Computed Substitutions in an Antibody Fv against an Lrp/AsnC Family Transcriptional Regulator

The surface covered by this binder is a compact, mixed patch: a helix end carrying acidic and basic side chains beside an exposed tryptophan, a short loop with a further acid and two valines, and neighboring strands that offer a lysine, a tyrosine and another acid. It belongs to an Lrp/AsnC family transcriptional regulator from Paracoccaceae, a family of DNA-binding proteins. The binder is an antibody Fv with one heavy and one light variable domain. All structures and binding effects described here come from a predictive structure model; none has been measured in a laboratory.

Target sequence: MTCVFVQFRCTPGQTYAVANAIWDREVVSELYSTSGEFDLIAKVYIPDEADVGHYLSERLFDIPGIQRTLTTMTFKAF

Starting binder, heavy and light chains: VH: EVQLQQSGAELVRPGASVKLSCTASGFTSTYFYIHWVKQRPEQGLEWIGRILFGSGSTEYDPSFQGKATITADTSSNTAYLELSSLTSEDTAVYYCTRRERFLPGVFAYWGQGTSVTVSS VL: DIQMTQSPASLSASVGETVTITCRASGNIDDFLAWYQQKQGKSPQLLVYNADNLADGVPSRFSGSGSGTQYSLKINSLQPEDFGSYYCQHTLLSPPATFGGGTKLEVK

Residues are numbered sequentially along each chain, not by an antibody scheme. In the starting model, heavy R50 and R99 form salt bridges with target E26, and heavy R101 forms one with target D24. Heavy F102 and P104 lie against target W23. On the light chain, F32 meets target S29 and Y45, while L93 covers target E26, V27 and V28. Each variant below is compared with the current lead, which at first is this starting design.

The first variant is heavy S29V + L52Q. In the lead, S29 in CDR-H1 hydrogen-bonds to target D24, and L52 in CDR-H2 lies against target R25. Model output for S29V + L52Q: impaired binding to the target. The lead is kept. V29 has no lasting target contact, and Q52 only grazes target D24 and R25. A likely reason is that valine's side chain cannot hydrogen-bond to the aspartate as serine does.

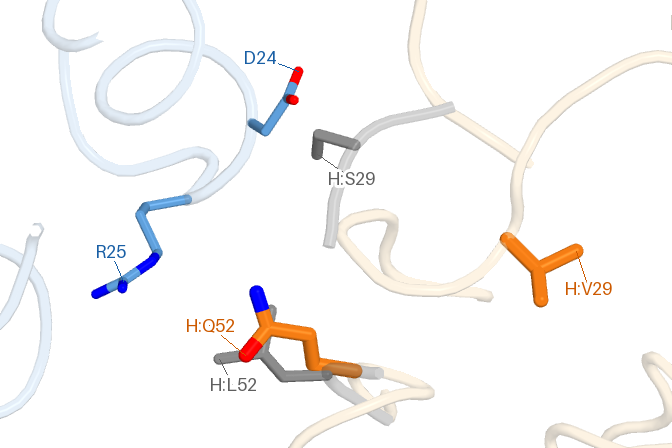
Close-up of heavy S29V and L52Q near target D24 and R25, with the old side chains in gray, the new ones in orange and the target residues in blue. Each close-up shows one of several predicted models, with close polar atoms joined by dashes; only those that persist from model to model count as bonds in the text.

The next variant joins heavy F102R to light F32Q. Heavy F102, in CDR-H3, sits against target W23; light F32, in CDR-L1, rests on target S29 and Y45. The modelled interaction between the target and the F102R + F32Q variant benefits, and this variant becomes the current lead. R102 keeps contact with target W23 and adds a hydrogen bond to target N20, whereas Q32 holds no steady target contact. The added polar contact at R102 may help, though the pair was not separated.

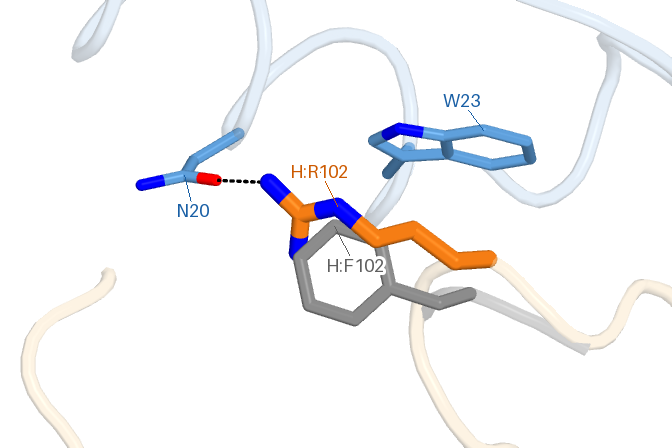
Close-up of heavy F102R near target N20 and W23.

Heavy F27G + Y33F changes two CDR-H1 positions. F27 makes no steady target contact; Y33 lies across target R25 and E26. Bearing these substitutions, the binder is predicted to bind the target less strongly, and the lead stands. F33 still covers the same two target residues, and G27 remains out of contact. Elsewhere, however, heavy R98 loses a salt bridge with target D24, and that lost charge pairing may account for the decline.

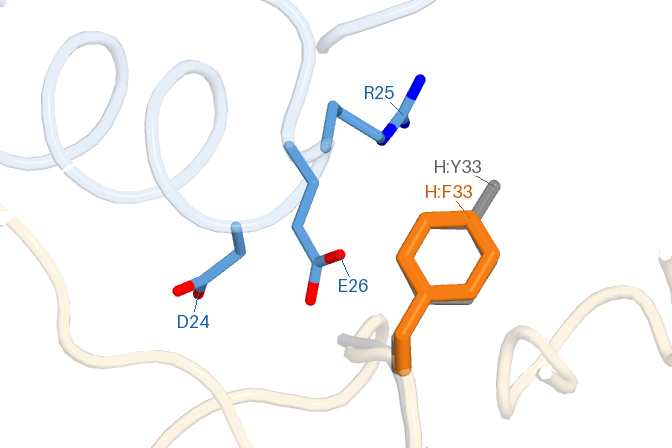
Close-up of heavy Y33F near target D24, R25 and E26.

Heavy F32L + R50E pairs a CDR-H1 change with one in CDR-H2. F32 lies against target D24, and R50 forms a salt bridge with target E26. The F32L + R50E variant is likely to bind the target far less avidly than the current lead, which is retained. The model does not place either new side chain with confidence, so their contacts cannot be read. Replacing a positive charge with a negative one opposite target E26 probably turns attraction into repulsion.

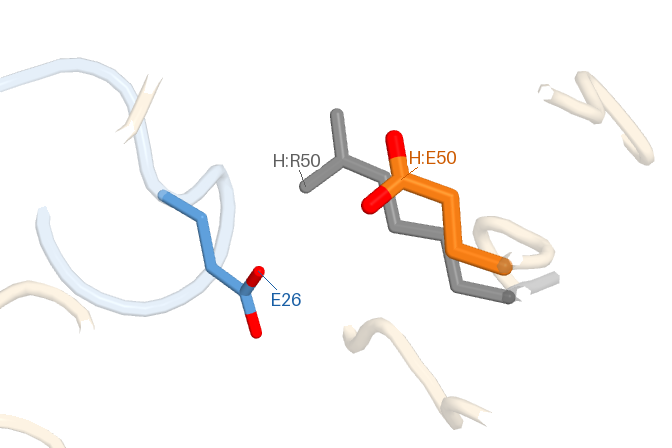
Close-up of heavy R50E near target E26.

Heavy A108S is combined with light L93S. A108, in CDR-H3, has no steady target contact, while L93, in CDR-L3, covers target E26, V27 and V28. With A108S + L93S in place, predicted binding falls, and the lead is unchanged. S93 hydrogen-bonds to the backbone of target V27 and still touches that residue, but its contacts with target E26 and V28 are gone. Serine is smaller and more polar than leucine, which probably leaves this partly nonpolar site less well covered.

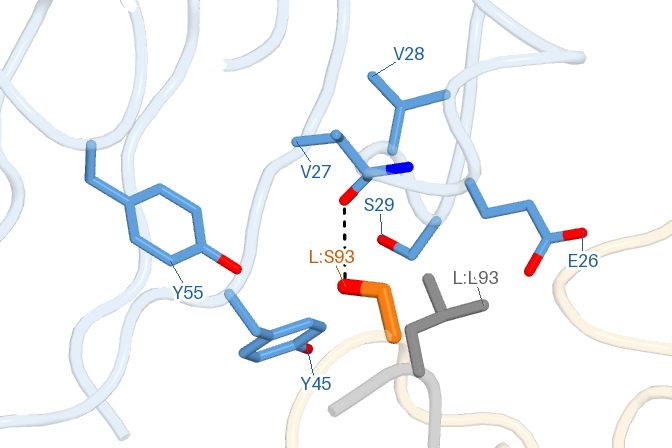
Close-up of light L93S near target E26, V27, V28, S29, Y45 and Y55.

Heavy S29R + L52E places charges at two positions already seen. S29 hydrogen-bonds to target D24; L52 lies against target R25. Carrying S29R + L52E, the binder forms a modelled interaction with the target that is much weaker than that of the current lead, which remains in place. Yet R29 forms a salt bridge with target D24, and E52 forms one with target R25. The listed contacts therefore do not explain the large loss.

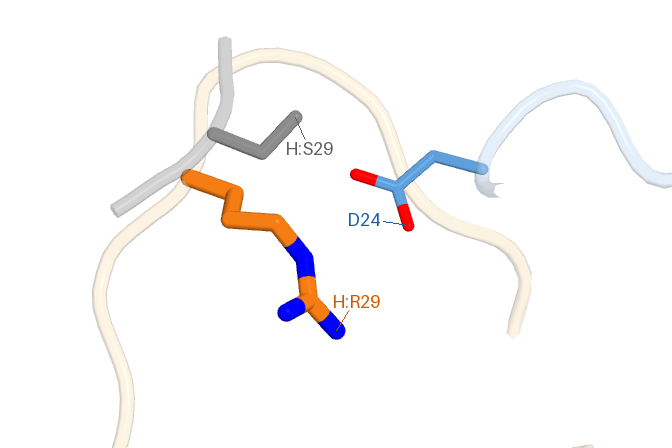
Close-up of heavy S29R near target D24.

Heavy Y31N + L52N shortens one side chain in CDR-H1 and one in CDR-H2. Both Y31 and L52 lie against target R25. Model output for Y31N + L52N: impaired binding to the target. The lead does not change. N31 now only brushes target D24 and R25, and N52 has just a light touch on R25. Two smaller, polar side chains probably cover the arginine less well, although the model cannot apportion the loss between them.

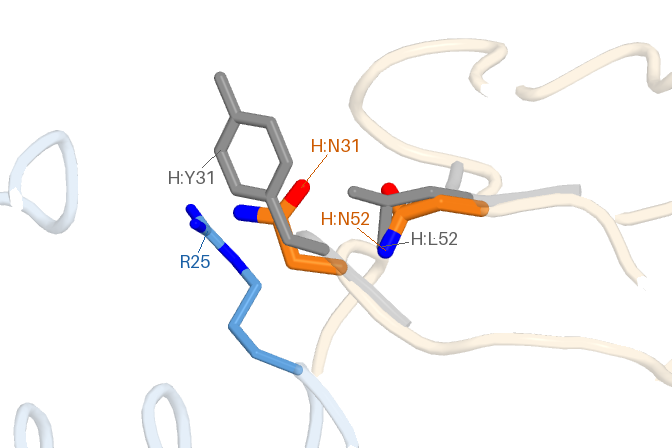
Close-up of heavy Y31N and L52N near target R25.

Light L93V + S94A trims two neighbors in CDR-L3. L93 covers target E26, V27 and V28, and S94 lightly touches target M1 and P47. The predicted interaction between the target and the L93V + S94A variant is essentially unaffected, so the lead stays as it was. V93 keeps its contact with target E26 and V27 but not V28, and A94 retains only a faint touch on M1. Valine is smaller than leucine but still nonpolar, which may be why so little changes.

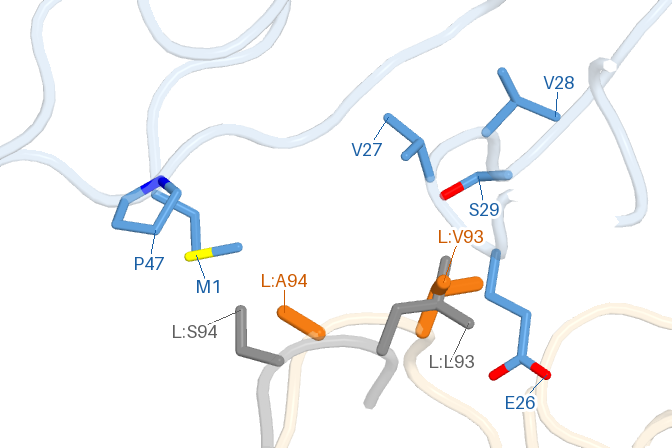
Close-up of light L93V and S94A near target M1, E26, V27, V28, S29 and P47.

Heavy Y31N returns, this time with light Q32K. In the lead, Y31 lies against target R25, while Q32 in CDR-L1 has no steady target contact. Bearing Y31N + Q32K, the binder is predicted to bind the target more strongly, and it becomes the current lead. N31 merely grazes target D24. K32 forms a salt bridge with target E30 and rests on target Y45, and light D30 now pairs with target K43. The new opposite-charge contacts are a plausible source of the gain, but Y31N was not tested alone.

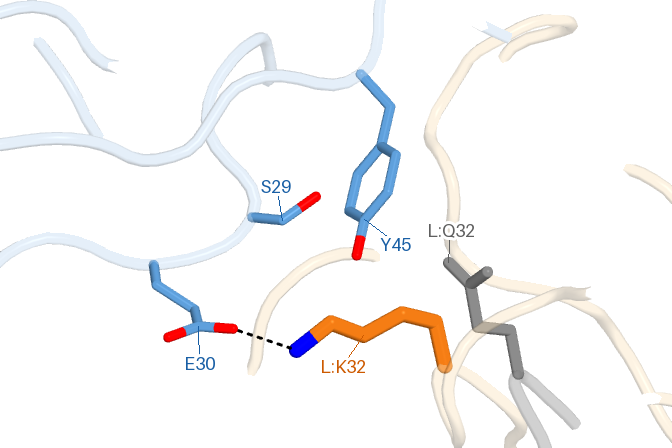
Close-up of light Q32K near target S29, E30 and Y45.

Heavy F32L + L52M joins light L93I. F32 faintly touches target D24, L52 does the same to target R25, and L93 lies against target V27. The F32L + L52M + L93I variant is likely to bind the target less avidly than the current lead, which holds. M52 covers target R25 more fully, and I93 reaches target E26 as well as V27. Against this, light K32 loses its contact with target Y45, and light D30 comes near the like-charged target E30. That repulsion may outweigh the local gains.

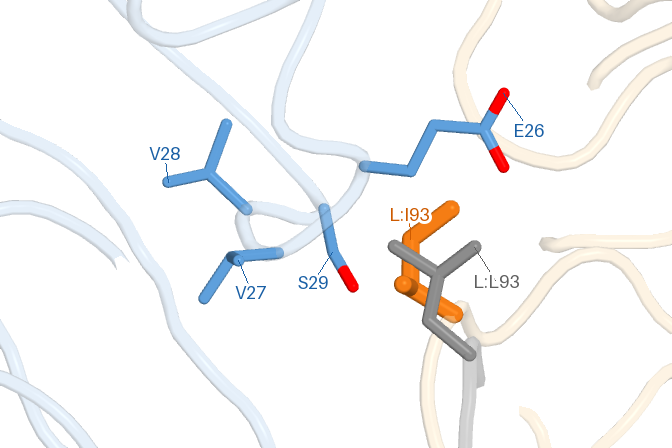
Close-up of light L93I near target E26, V27, V28 and S29.

Heavy N31K + R101S is combined with light D30M. N31 grazes target D24. R101, in CDR-H3, forms a salt bridge with D24 and rests on target N20 and W23. Light D30, in CDR-L1, bonds to target K43 and Y45. With N31K + R101S + D30M in place, predicted binding falls steeply, and the lead is kept. K31 sits near the like-charged target R25 while pairing with target D62, S101 keeps only a hydrogen bond to D24, and M30 touches Y45 alone. The loss of salt bridges at positions 101 and 30 is a likely contributor.

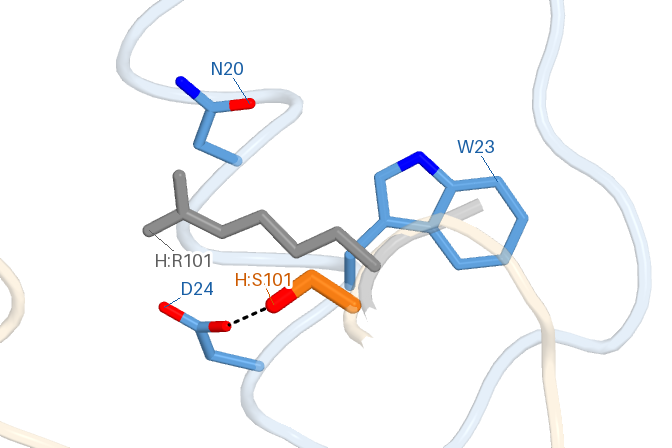
Close-up of heavy R101S near target N20, W23 and D24.

Heavy R101N + light L93S revisits two positions. R101 pairs with target D24 and lies on target N20 and W23; L93 rests on target V27. Carrying R101N + L93S, the binder forms a predicted interaction with the target that is far weaker than that of the current lead, so the lead stands. N101 touches only target W23. S93 still meets V27 and hydrogen-bonds to the backbone of target V28. Asparagine is uncharged, so the lost salt bridge to D24 is a probable cause.

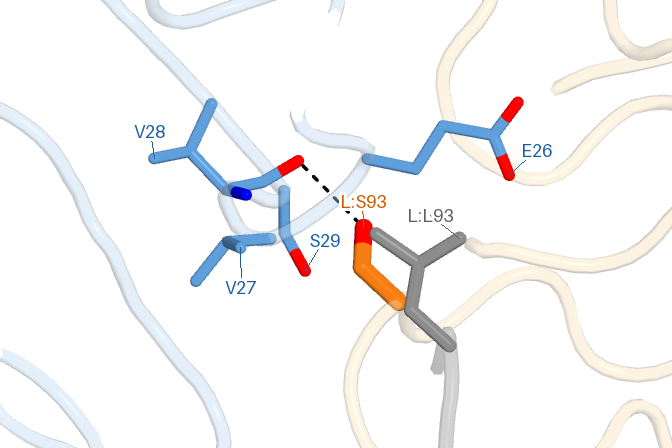
Close-up of light L93S near target E26, V27, V28 and S29.

Heavy R98D + R101K is joined by light L93I. R98, in CDR-H3, lightly touches target D24; R101 forms its salt bridge with D24 and covers target N20 and W23; L93 rests on target V27. Model output for R98D + R101K + L93I: severely impaired binding to the target. The lead remains. D98 lies near the like-charged target E26, K101 only skims N20, and I93 moves to target M1, Y45 and P47. Putting a negative charge beside an acidic target residue probably hurts, though the three changes cannot be separated.

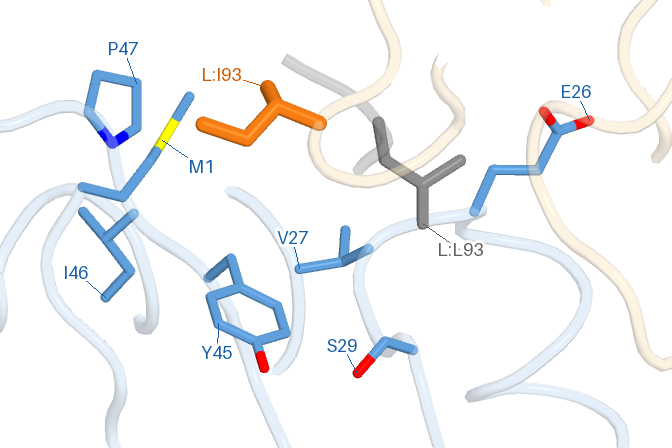
Close-up of light L93I near target M1, E26, V27, S29, Y45, I46 and P47.

Heavy L52Y + E100P + P104T alters CDR-H2 once and CDR-H3 twice. L52 barely reaches target R25, E100 has no steady target contact, and P104 lies against target W23 and S29. The modelled interaction between the target and the L52Y + E100P + P104T variant benefits, and it becomes the current lead. Y52 both hydrogen-bonds to and lies against target R25. P100 remains out of contact, and T104 only lightly touches W23 and S29. Tyrosine's larger, aromatic and polar side chain suits the arginine, which may explain the gain, but no variant isolates it.

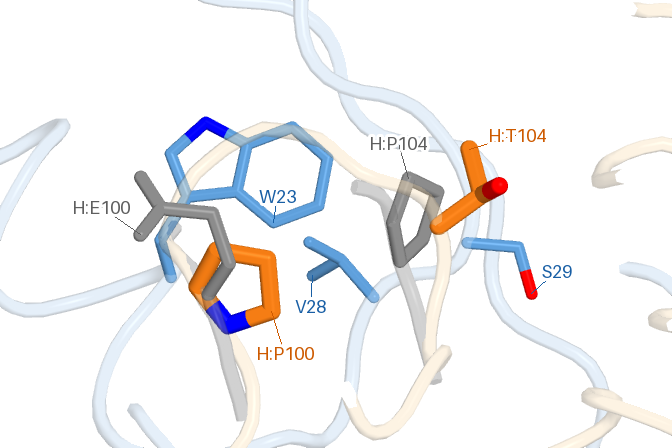
Close-up of heavy E100P and P104T near target W23, V28 and S29.

Heavy R50E appears again, now with light L93I. R50 forms a salt bridge with target E26, and L93 lies on target E26 and V27. Bearing R50E + L93I, the binder is predicted to bind the target much less strongly, leaving the lead unchanged. E50 sits close to the like-charged E26, I93 shifts to target M1, I46 and P47, and heavy Y52 loses its contacts with target R25. Charge repulsion at E26 is the simplest likely reason.

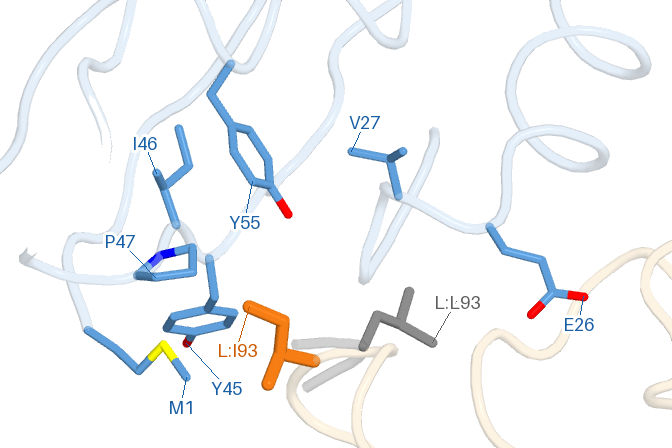
Close-up of light L93I near target M1, E26, V27, Y45, I46, P47 and Y55.

Heavy S29A + R99P is paired with light K32T. S29 faintly touches target D24, R99 in CDR-H3 forms a salt bridge with target E26, and K32 pairs with target E30 while resting on target Y45. The S29A + R99P + K32T variant is likely to bind the target far less avidly than the current lead, which is retained. A29 has no steady contact, P99 still touches E26 but carries no charge, and T32 only brushes Y45. Two salt bridges disappear together, a likely but unseparated cause.

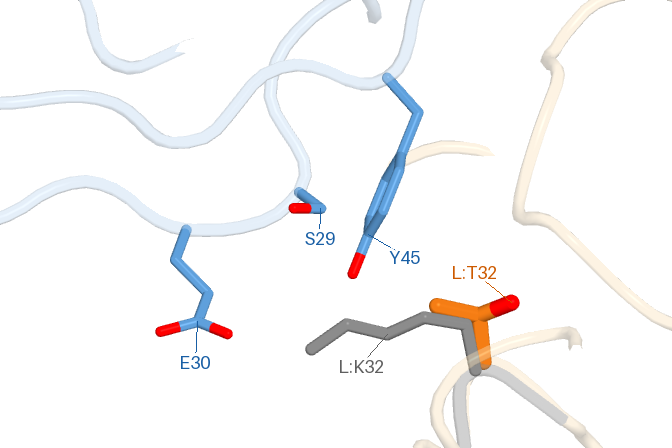
Close-up of light K32T near target S29, E30 and Y45.

Heavy Y33H is combined with light L92E. Y33 lies over target R25 and E26; L92, in CDR-L3, rests on target M1 and Y45. With Y33H + L92E in place, predicted binding drops sharply, and the lead is not replaced. H33 keeps both contacts and hydrogen-bonds to the backbone of target D24. E92 still touches M1 but leaves Y45, and light D30 loses its contacts with target K43 and Y45. The loss of the D30 salt bridge may be the main cost.

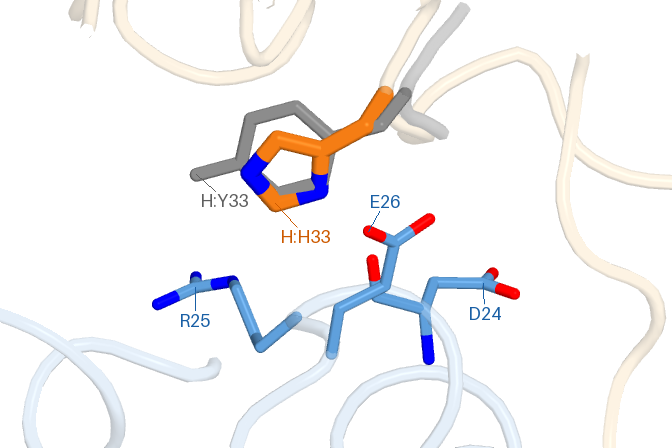
Close-up of heavy Y33H near target D24, R25 and E26.

The best design overall is therefore the lead set by heavy L52Y + E100P + P104T. Relative to the start, it carries heavy Y31N, L52Y, E100P, F102R and P104T, together with light F32K, and its predicted binding is far stronger.

Final binder, heavy and light chains: VH: EVQLQQSGAELVRPGASVKLSCTASGFTSTNFYIHWVKQRPEQGLEWIGRIYFGSGSTEYDPSFQGKATITADTSSNTAYLELSSLTSEDTAVYYCTRRPRRLTGVFAYWGQGTSVTVSS VL: DIQMTQSPASLSASVGETVTITCRASGNIDDKLAWYQQKQGKSPQLLVYNADNLADGVPSRFSGSGSGTQYSLKINSLQPEDFGSYYCQHTLLSPPATFGGGTKLEVK

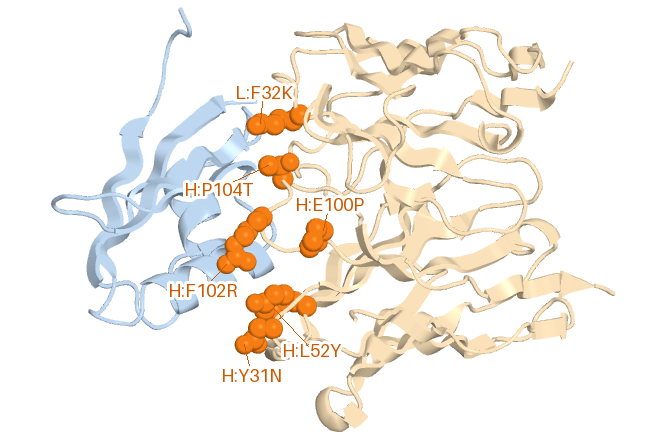
The whole final complex, with the target in pale blue, the binder in pale orange and the side chains that differ from the start shown as orange spheres.

The predictions favor a binder that matches this target's charges. Heavy R50 and R99 both pair with target E26. Reversing the charge at position 50 accompanies a large predicted loss both times, and so does proline at 99, in mixed company. Heavy R101 serves target D24, N20 and W23; serine, asparagine and even lysine there all coincide with large losses, always alongside other changes. Heavy R98 also pairs with D24 in the final model, and aspartate in its place belongs to a greatly weakened variant.

At heavy 52, tyrosine against target R25 is favored over the leucine, glutamine, glutamate, asparagine and methionine seen there, although it arrived with two other changes. Heavy 33 favors tyrosine over phenylalanine or histidine, again with partners involved. At heavy 102, arginine reaches target N20 while keeping contact with W23.

On the light chain, the favored pattern is an acid at 30 for target K43 and a lysine at 32 for target E30. Position 92 appears to prefer a nonpolar side chain near target M1 and Y45. Position 93 favors leucine: valine is tolerated in the one pair that contains it, while serine and isoleucine appear only in weakened variants.

What the predictions advise against is an acid facing target E26, or the loss of an arginine or lysine that pairs with a target acid. They also caution that a new salt bridge is no guarantee: heavy S29R + L52E gains two, yet is predicted to bind much less well.